Mutating a minibinder against a luciferase-like domain-containing protein

Our target was a luciferase-like domain-containing protein, or possibly one domain of it: MKVELGISTFGETTPLEKTGKAISHDQRIRDLVDEIVLADKLGIGAYAIGEHHRKDFAVSAPEIVLAMAASKTKQIHLSSATTNLPTINSIRVYEQYATMDTIAPGRIEIMAGCGSFTEAFDLFGYNLNDYNDLFKEKLDMFVSNKQKRNSELAWWQIHT

We began with this 64-residue minibinder: MEELPADVTNDDGDEYTIKLEIDDDDGRITDLYAVNKDDGSVVPLLPKPARALDRFLFIREKEN

The two are predicted to dock like this:
Amino acid sequence: MKVELGISTFGETTPLEKTGKAISHDQRIRDLVDEIVLADKLGIGAYAIGEHHRKDFAVSAPEIVLAMAASKTKQIHLSSATTNLPTINSIRVYEQYATMDTIAPGRIEIMAGCGSFTEAFDLFGYNLNDYNDLFKEKLDMFVSNKQKRNSELAWWQIHT
Amino acid sequence: MEELPADVTNDDGDEYTIKLEIDDDDGRITDLYAVNKDDGSVVPLLPKPARALDRFLFIREKEN
Repeated sequence: MKVELGISTFGETTPLEKTGKAISHDQRIRDLVDEIVLADKLGIGAYAIGEHHRKDFAVSAPEIVLAMAASKTKQIHLSSATTNLPTINSIRVYEQYATMDTIAPGRIEIMAGCGSFTEAFDLFGYNLNDYNDLFKEKLDMFVSNKQKRNSELAWWQIHT
Repeated sequence: MEELPADVTNDDGDEYTIKLEIDDDDGRITDLYAVNKDDGSVVPLLPKPARALDRFLFIREKEN
């Protein structure tokens, strides 16, 4: 059985203990892209980026950061971990990742998940009681659209 | 501790061992770097000063 190593992050801006200062969002994102490029050059197999909608996380749109990395890397697989399906348009998510796949064919992946219930309620107003059913609906839409387009885009699901 | 098959090989055939260091008190990653298996040189993966608070390593099956 062959295995490969991956790195994941949520893009947190937690203050450094020595200085007490949070890294700025722009610096965190620039560092993240540089880190992915370095990971690619070292032969690390995958890099995955989370999705959070809070001030202490620099990455609320992992697809944008992944796209920057896709244009600068050659072999590393690039994935969300996770894309918050309940709070996004499943057709648009597919289109974003399929677009990245055109310049990084076979390396672009989506890991689907629910994300944070608290963020979903506070920011988007989604009903927490229906959140799991909303996830299933959005996942079905994503899979159906992918099949209709005869796509080989890799995707995974976190079980809840 | 036999955690990771953490060896990687780049496009040029260079082999590295990926190392991490963890704060024993809180489990936070304090360093992440690659060691070239041929000459022992170290490639840091984290910016200076270290900002490793939210990186995780994972292992998965290769789908070749």

The site centered on the target's first strand, paired backbone to backbone with the binder's last strand. The binder's preceding loop met target Glu12, Arg28 and Glu35, while its hydrophobic side chains covered target Leu38, Leu42 and Ile44. All structures and binding outcomes here were computed predictions, not measurements. Throughout, mutations belong to the binder, and the residues they touch belong to the target.

Step one combined D54N, R55Y and F56Y. Asp54 had formed a salt bridge with target Arg28, Arg55 another with Glu35, and Phe56 had rested on Phe10. The change was predicted to be neutral for binding and was dropped. Asn54 hydrogen-bonded to Glu12, and Tyr55 to Arg28 and Glu35. Relief from nearby like charges may have offset the lost salt bridges.

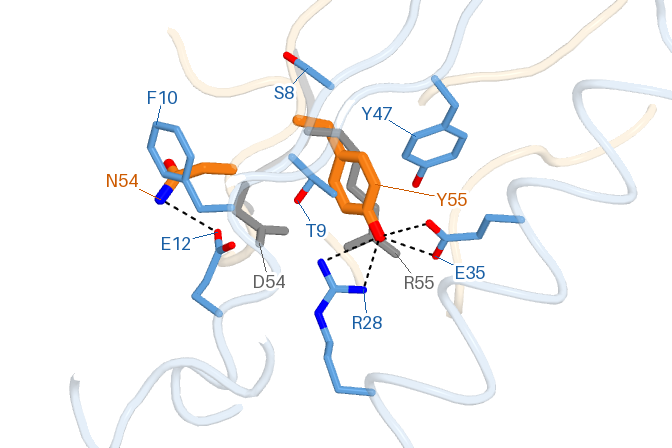
D54N and R55Y near target Glu12, Arg28 and Glu35, with old side chains gray, new ones orange and target residues blue. Dashes in these pictures mark polar contacts in a single prediction; only those that persist from model to model count as bonds in the text.

Step two tried L32P and A50V, at residues that had grazed target Ile7 and Leu16. When they entered the current lead, still the starting design, predicted binding declined. No reliable pose emerged, but proline may have disturbed the binder's own strand.

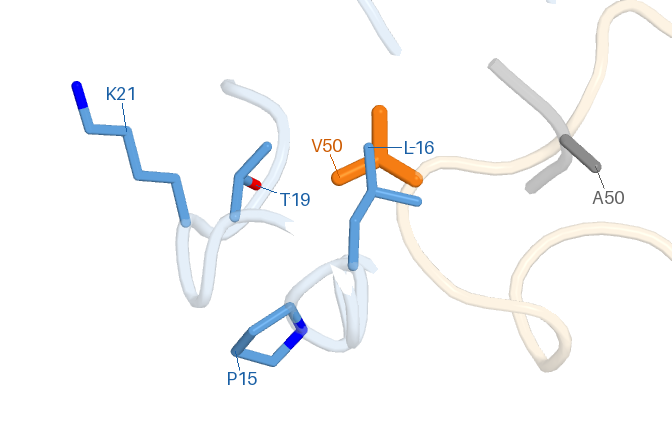
A50V, overlaid on the earlier pose, near target Pro15 and Leu16.

Step three brought D11H, V43L and I59H. Asp11 had brushed target Gln75, Val43 had covered Leu38 and Leu42, and Ile59 had touched Val3. With these mutations, predicted binding stayed put, as did the lead. His59 added Leu5 while Leu43 lost Leu38, perhaps an even trade.

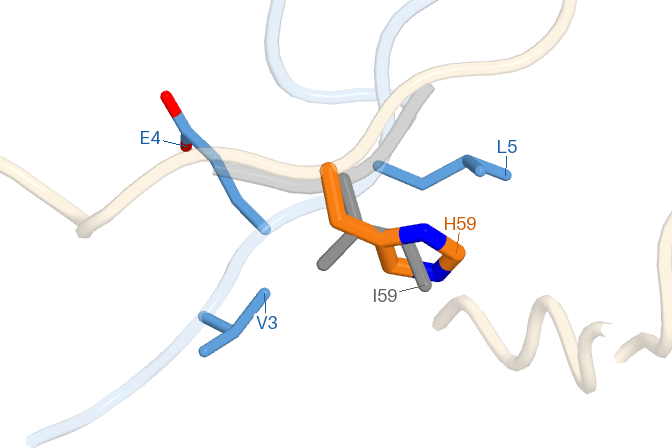
I59H beside target Val3, Glu4 and Leu5.

Step four made N10H, R60A and E61M. Asn10 had bonded to the backbone of target Lys41, Arg60 had paired with Glu4 and Glu109, and Glu61 had touched Met1. The change badly hurt predicted binding. Without a dependable structure, no single mutation could be blamed.

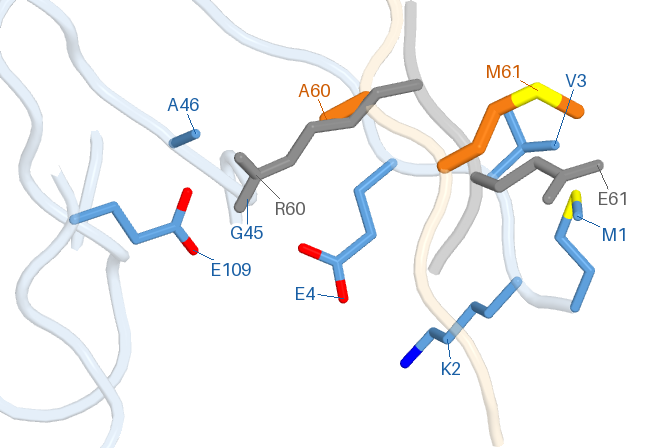
R60A and E61M near target Met1, Glu4 and Glu109.

Step five paired F56Y with R60E, altering the ring on target Phe10 and the partner of Glu4 and Glu109. When these were introduced, modelled binding held steady, and the lead stood. Glu60 lost the salt bridges, yet both positions kept their backbone bonds, suggesting that strand pairing mattered more than this charge.

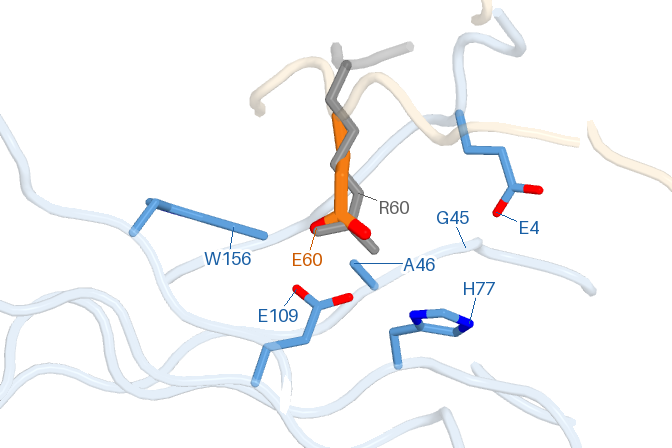
R60E near target Glu4 and Glu109.

Step six tried F56W, I59R and R60P, at residues that had lain against target Phe10, Val3 and Glu4. With these in place, predicted binding fell sharply, leaving no trustworthy pose. Proline lacks a backbone amide hydrogen and could have broken the pairing with Glu4, though the other mutations may have contributed.

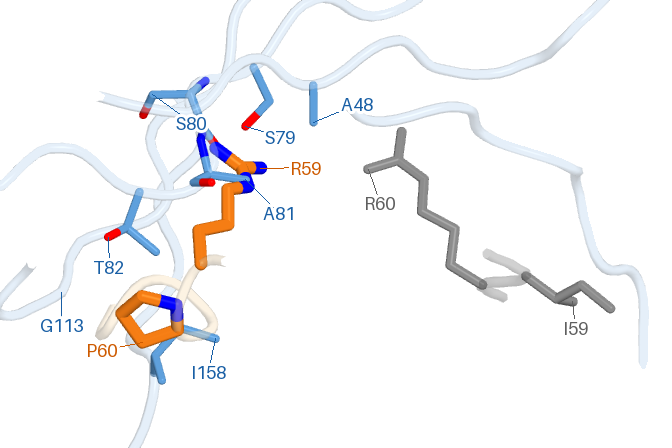
R60P and I59R, overlaid on the earlier pose, with target Ala48, Ser79 and Ser80.

Step seven combined V8Q, N10M and F58H. Val8 had touched target Leu5 and Ile44, Asn10 had met Lys41 and Leu42, and Phe58 had covered Gly6 through Ser8 and Ala46. The change hurt predicted binding. The pose was uncertain, but polar replacements for Val8 and Phe58 plausibly weakened hydrophobic packing.

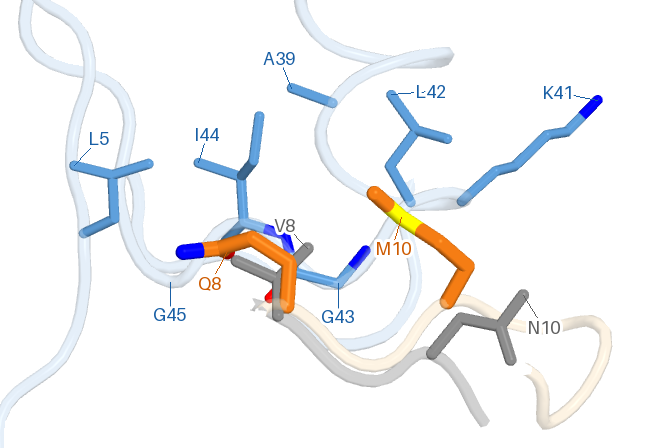
V8Q and N10M, overlaid on the earlier pose, near target Leu5, Lys41 and Ile44.

Step eight made P47R, D54Q and L57K. Pro47 had touched target Asp31, Asp54 had bonded to Thr9, Gly11, Glu12 and Arg28, and Leu57 had rested on Ile7. When these went in, predicted binding declined steeply. No clear pose resulted, so disruption of the loop's hydrogen bonds remained only a guess.

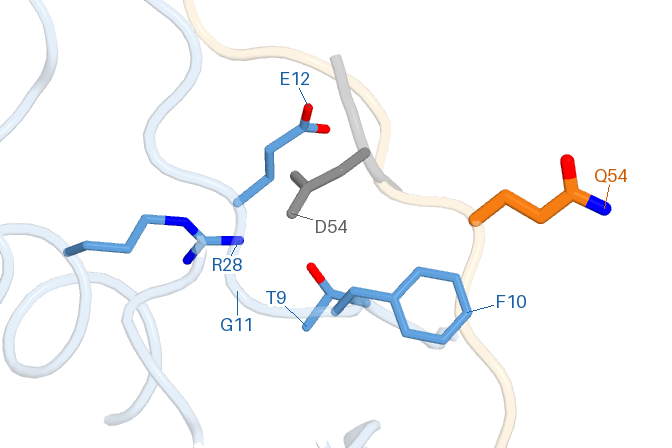
D54Q, overlaid on the earlier pose, near target Thr9, Glu12 and Arg28.

Step nine joined D54N and R55Y with E63R. Asp54 and Arg55 had paired with target Arg28 and Glu35, while Glu63 had hardly reached Trp156. With these mutations, predicted binding went up, and all three entered the current lead. Asn54 and Tyr55 bonded as in step one, while Arg63 leaned on Trp156 and formed a salt bridge with Glu109. Since step one had been neutral, this new charge pair was the likeliest source of the gain.

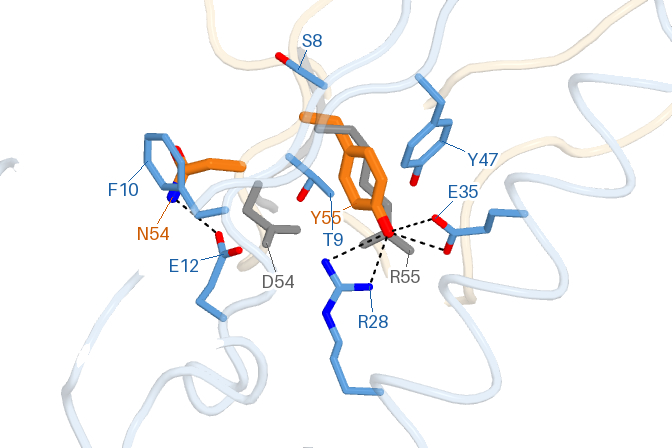
D54N and R55Y among target Thr9, Glu12, Arg28 and Glu35.

Step ten tried V8T and N54P. Val8 had touched target Leu5, Gly43 and Ile44, and Asn54 had bonded to Thr9 and Glu12. The change was neutral for predicted binding and was not kept. Thr8 gained a hydrogen bond to the Leu42 backbone while Pro54 lost those to Glu12, possibly cancelling out.

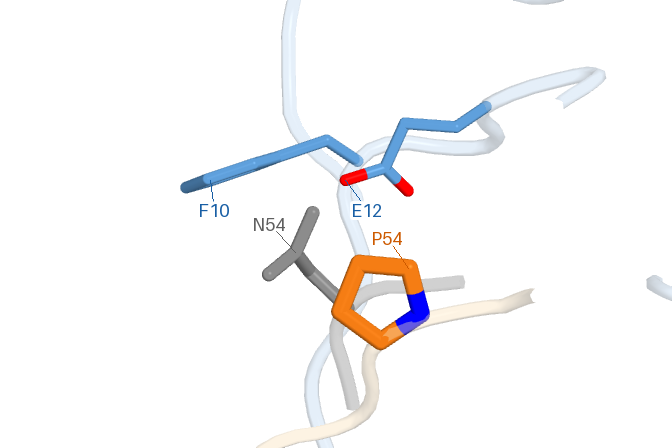
N54P beside target Phe10 and Glu12.

Step eleven brought A34Y, E61H and K62N. Ala34 had sat against target Leu42, Glu61 against Met1, and Lys62 had paired with the Lys2 backbone. When these entered the current lead, predicted binding dropped severely. The pose was unresolved, though tyrosine may have been too bulky for alanine's place.

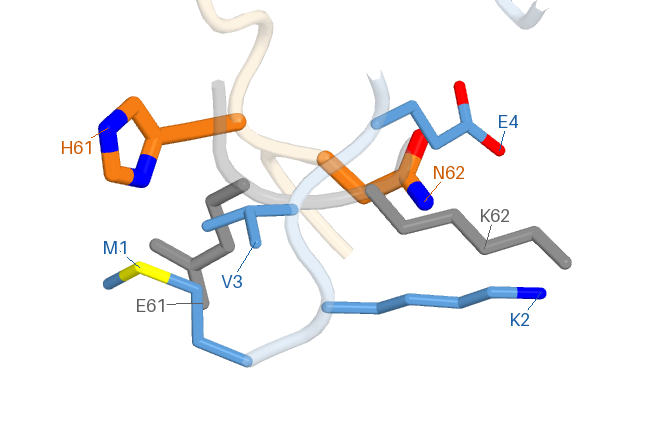
E61H and K62N beside target Met1 through Glu4.

Step twelve combined V8I, Y55P and F58Y. Val8 had touched target Ile44, Tyr55 had bonded to Arg28 and Glu35, and Phe58 had covered Gly6. With this set, predicted binding went far down, and no convincing pose remained. Proline could not have supplied tyrosine's hydrogen bonds, which was one possible cause.

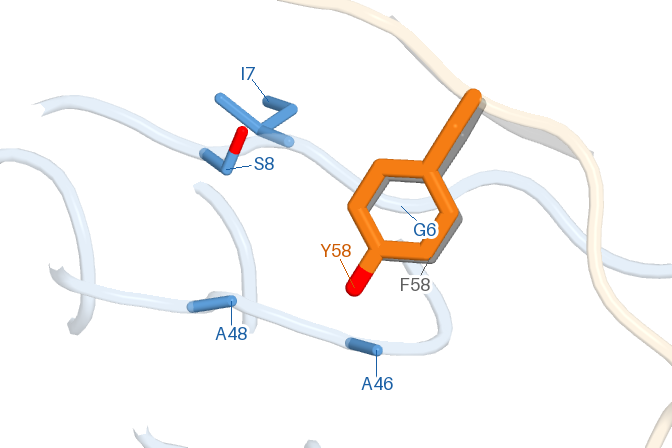
F58Y near target Gly6, Ala46 and Ala48.

Step thirteen made F58L and R60Y. Phe58 had lain over target Gly6, Ile7 and Ala46, and Arg60 had bridged Glu4 and Glu109. The change hurt modelled binding. Backbone pairing survived, but Leu58 missed Ala46 and Tyr60 lost the salt bridges. Step five had tolerated losing those bridges, so suspicion fell on the missing ring at 58 or the added one at 60.

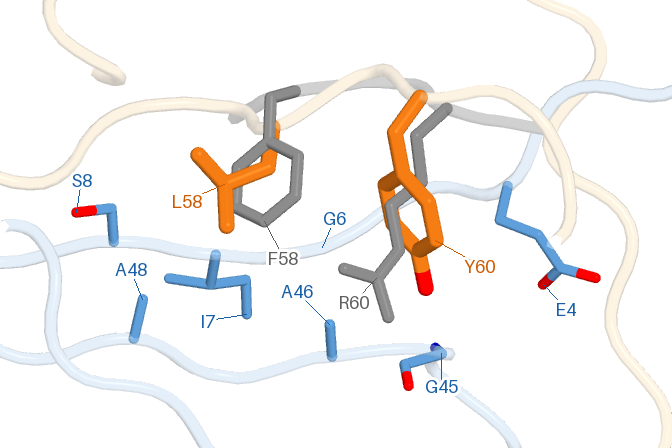
F58L and R60Y near target Glu4, Gly6 and Ala46.

Step fourteen paired F56T with R60Y, replacing the ring on target Phe10 and the same bridging arginine. When they were introduced, predicted binding declined. Tyr60 bonded to the Gly45 backbone, but Thr56 no longer reached Phe10. Threonine may have been too small, although R60Y was common to both declines.

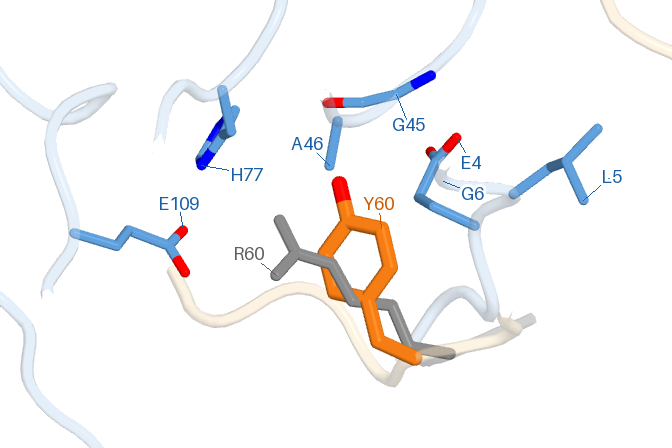
R60Y near target Glu4, Gly45 and Glu109.

Step fifteen tried V8T and A52P. Val8 had touched target Leu5, Gly43 and Ile44, while Ala52 had skimmed Glu12, Thr14 and Pro15. With this pair, predicted binding rose, and both were kept. Thr8 again bonded to the Leu42 backbone, and Pro52 settled against Thr14 with a backbone hydrogen bond. Proline may have steadied the loop, but neither mutation was tested alone.

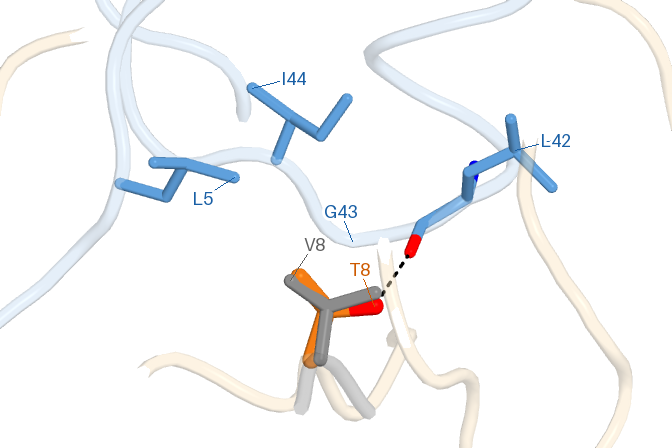
V8T near target Leu5, Leu42, Gly43 and Ile44.

Step sixteen combined F56I, E61D and R63G. Phe56 had touched target Phe10, Glu61 had touched Met1, and Arg63 had engaged His77 and Glu109. The change weakened predicted binding. Ile56 still reached Phe10, but Asp61 left Met1 and Gly63 made no lasting contact, consistent with a useful salt bridge at 63.

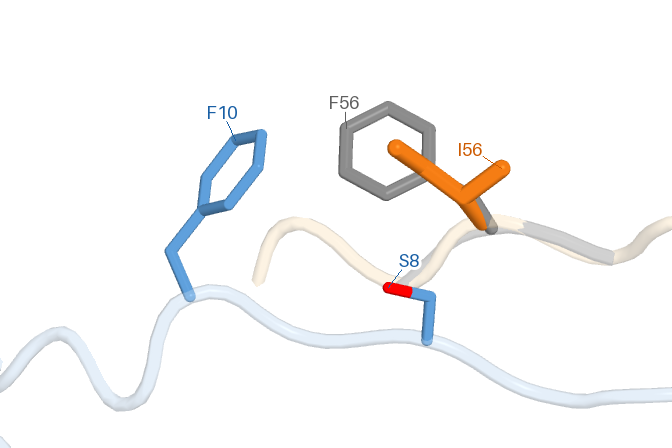
F56I beside target Ser8 and Phe10.

Step seventeen made P52D, F56Y and L57P. Pro52 had met target Thr14, Phe56 had met Phe10, and Leu57 had covered Leu5 and Ile7. When these were introduced, predicted binding improved, and all joined the current lead. Asp52 bonded to the Glu17 backbone despite their like charges, while Tyr56 and Pro57 lost packing. New contacts elsewhere, with target Glu4, Lys41 and Lys74, hinted at a shifted fit but did not clearly explain the gain.

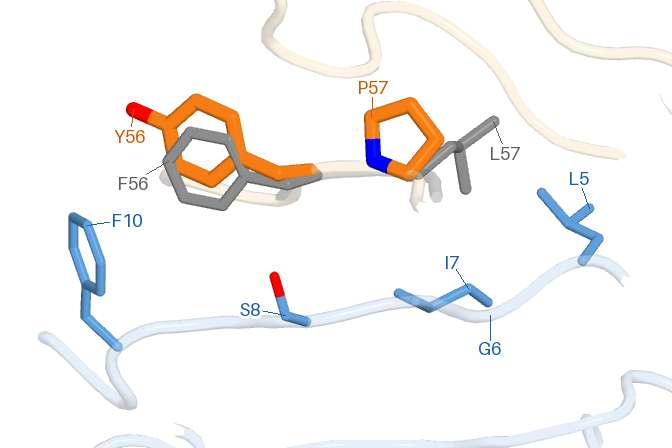
F56Y and L57P near target Leu5, Ile7 and Phe10.

Step eighteen tried E3D, L53K and K62E. Glu3 had grazed target Val3, Leu53 had touched Ile23 and Arg28, and Lys62 had lain along Lys2 and Glu4. With these mutations, predicted binding went down. Glu62 gained a salt bridge to Lys2 but sat near Glu4, while Lys53 lost its contacts and binder Asp52 let go of Glu17. Target Arg28 may have repelled the new lysine.

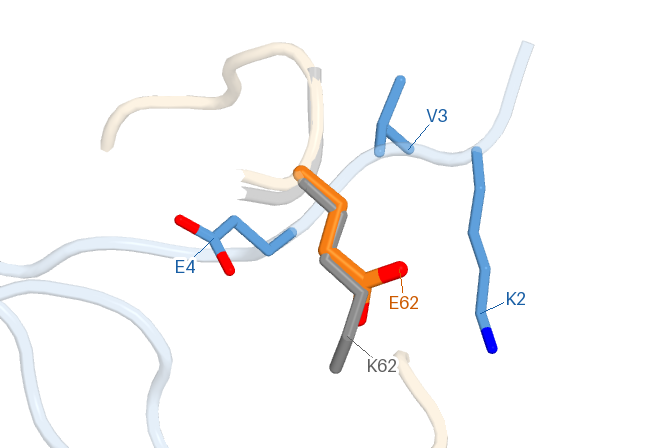
K62E beside target Lys2, Val3 and Glu4.

Step nineteen paired D26N with L53Q. Asp26 had made no lasting contact, and Leu53 had touched target Ile23 and Arg28. The change helped predicted binding, and both were kept. Asn26 stayed off the interface, whereas Gln53 hydrogen-bonded to Arg28 and the Thr14 backbone, and binder Lys48 paired with Glu17. A neutral amide probably suited this polar spot better than leucine or lysine.

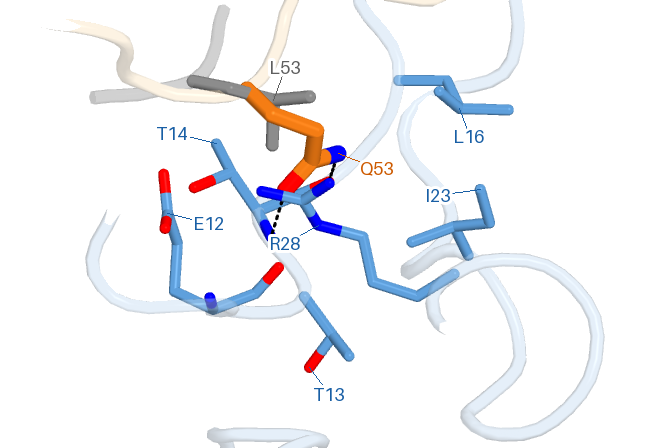
L53Q near target Thr13, Thr14 and Arg28.

That design was the best overall, with a confidently modelled interface and far better predicted binding than the start. It carried V8T, D26N, A52D, L53Q, D54N, R55Y, F56Y, L57P and E63R: MEELPADTTNDDGDEYTIKLEIDDDNGRITDLYAVNKDDGSVVPLLPKPARDQNYYPFIREKRN

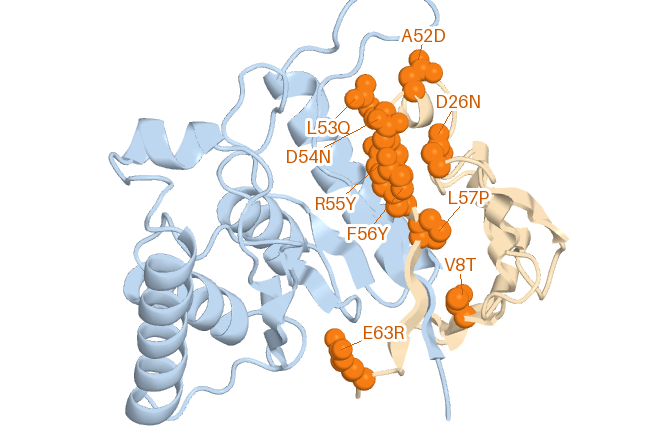
The final complex, with the target pale blue, the binder pale orange and side chains that differ from the start as orange spheres.

So what did this target want? The predictions favored a binder strand pairing through positions 56, 58, 60 and 62 with target Ser8, Gly6, Glu4 and Lys2. They favored phenylalanine or tyrosine at 56, phenylalanine at 58 over the target's small residues, and arginine at 63 reaching Glu109. In the binder's loop they favored hydrogen-bonding side chains: Asp52, then neutral Gln53, Asn54 and Tyr55 facing the target's mixed charges. Around target Leu42, they favored keeping the binder's hydrophobic Ala34, Val43 and Leu45, with Thr8 bonding to the backbone.

They disfavored designs with lysine at binder position 53, tyrosine at 34 or 60, a replacement for Phe58, or proline at 32, 55 or 60, although proline was accepted at 52, 54 and 57. Each of those warnings came from mutations made together, so none was established alone.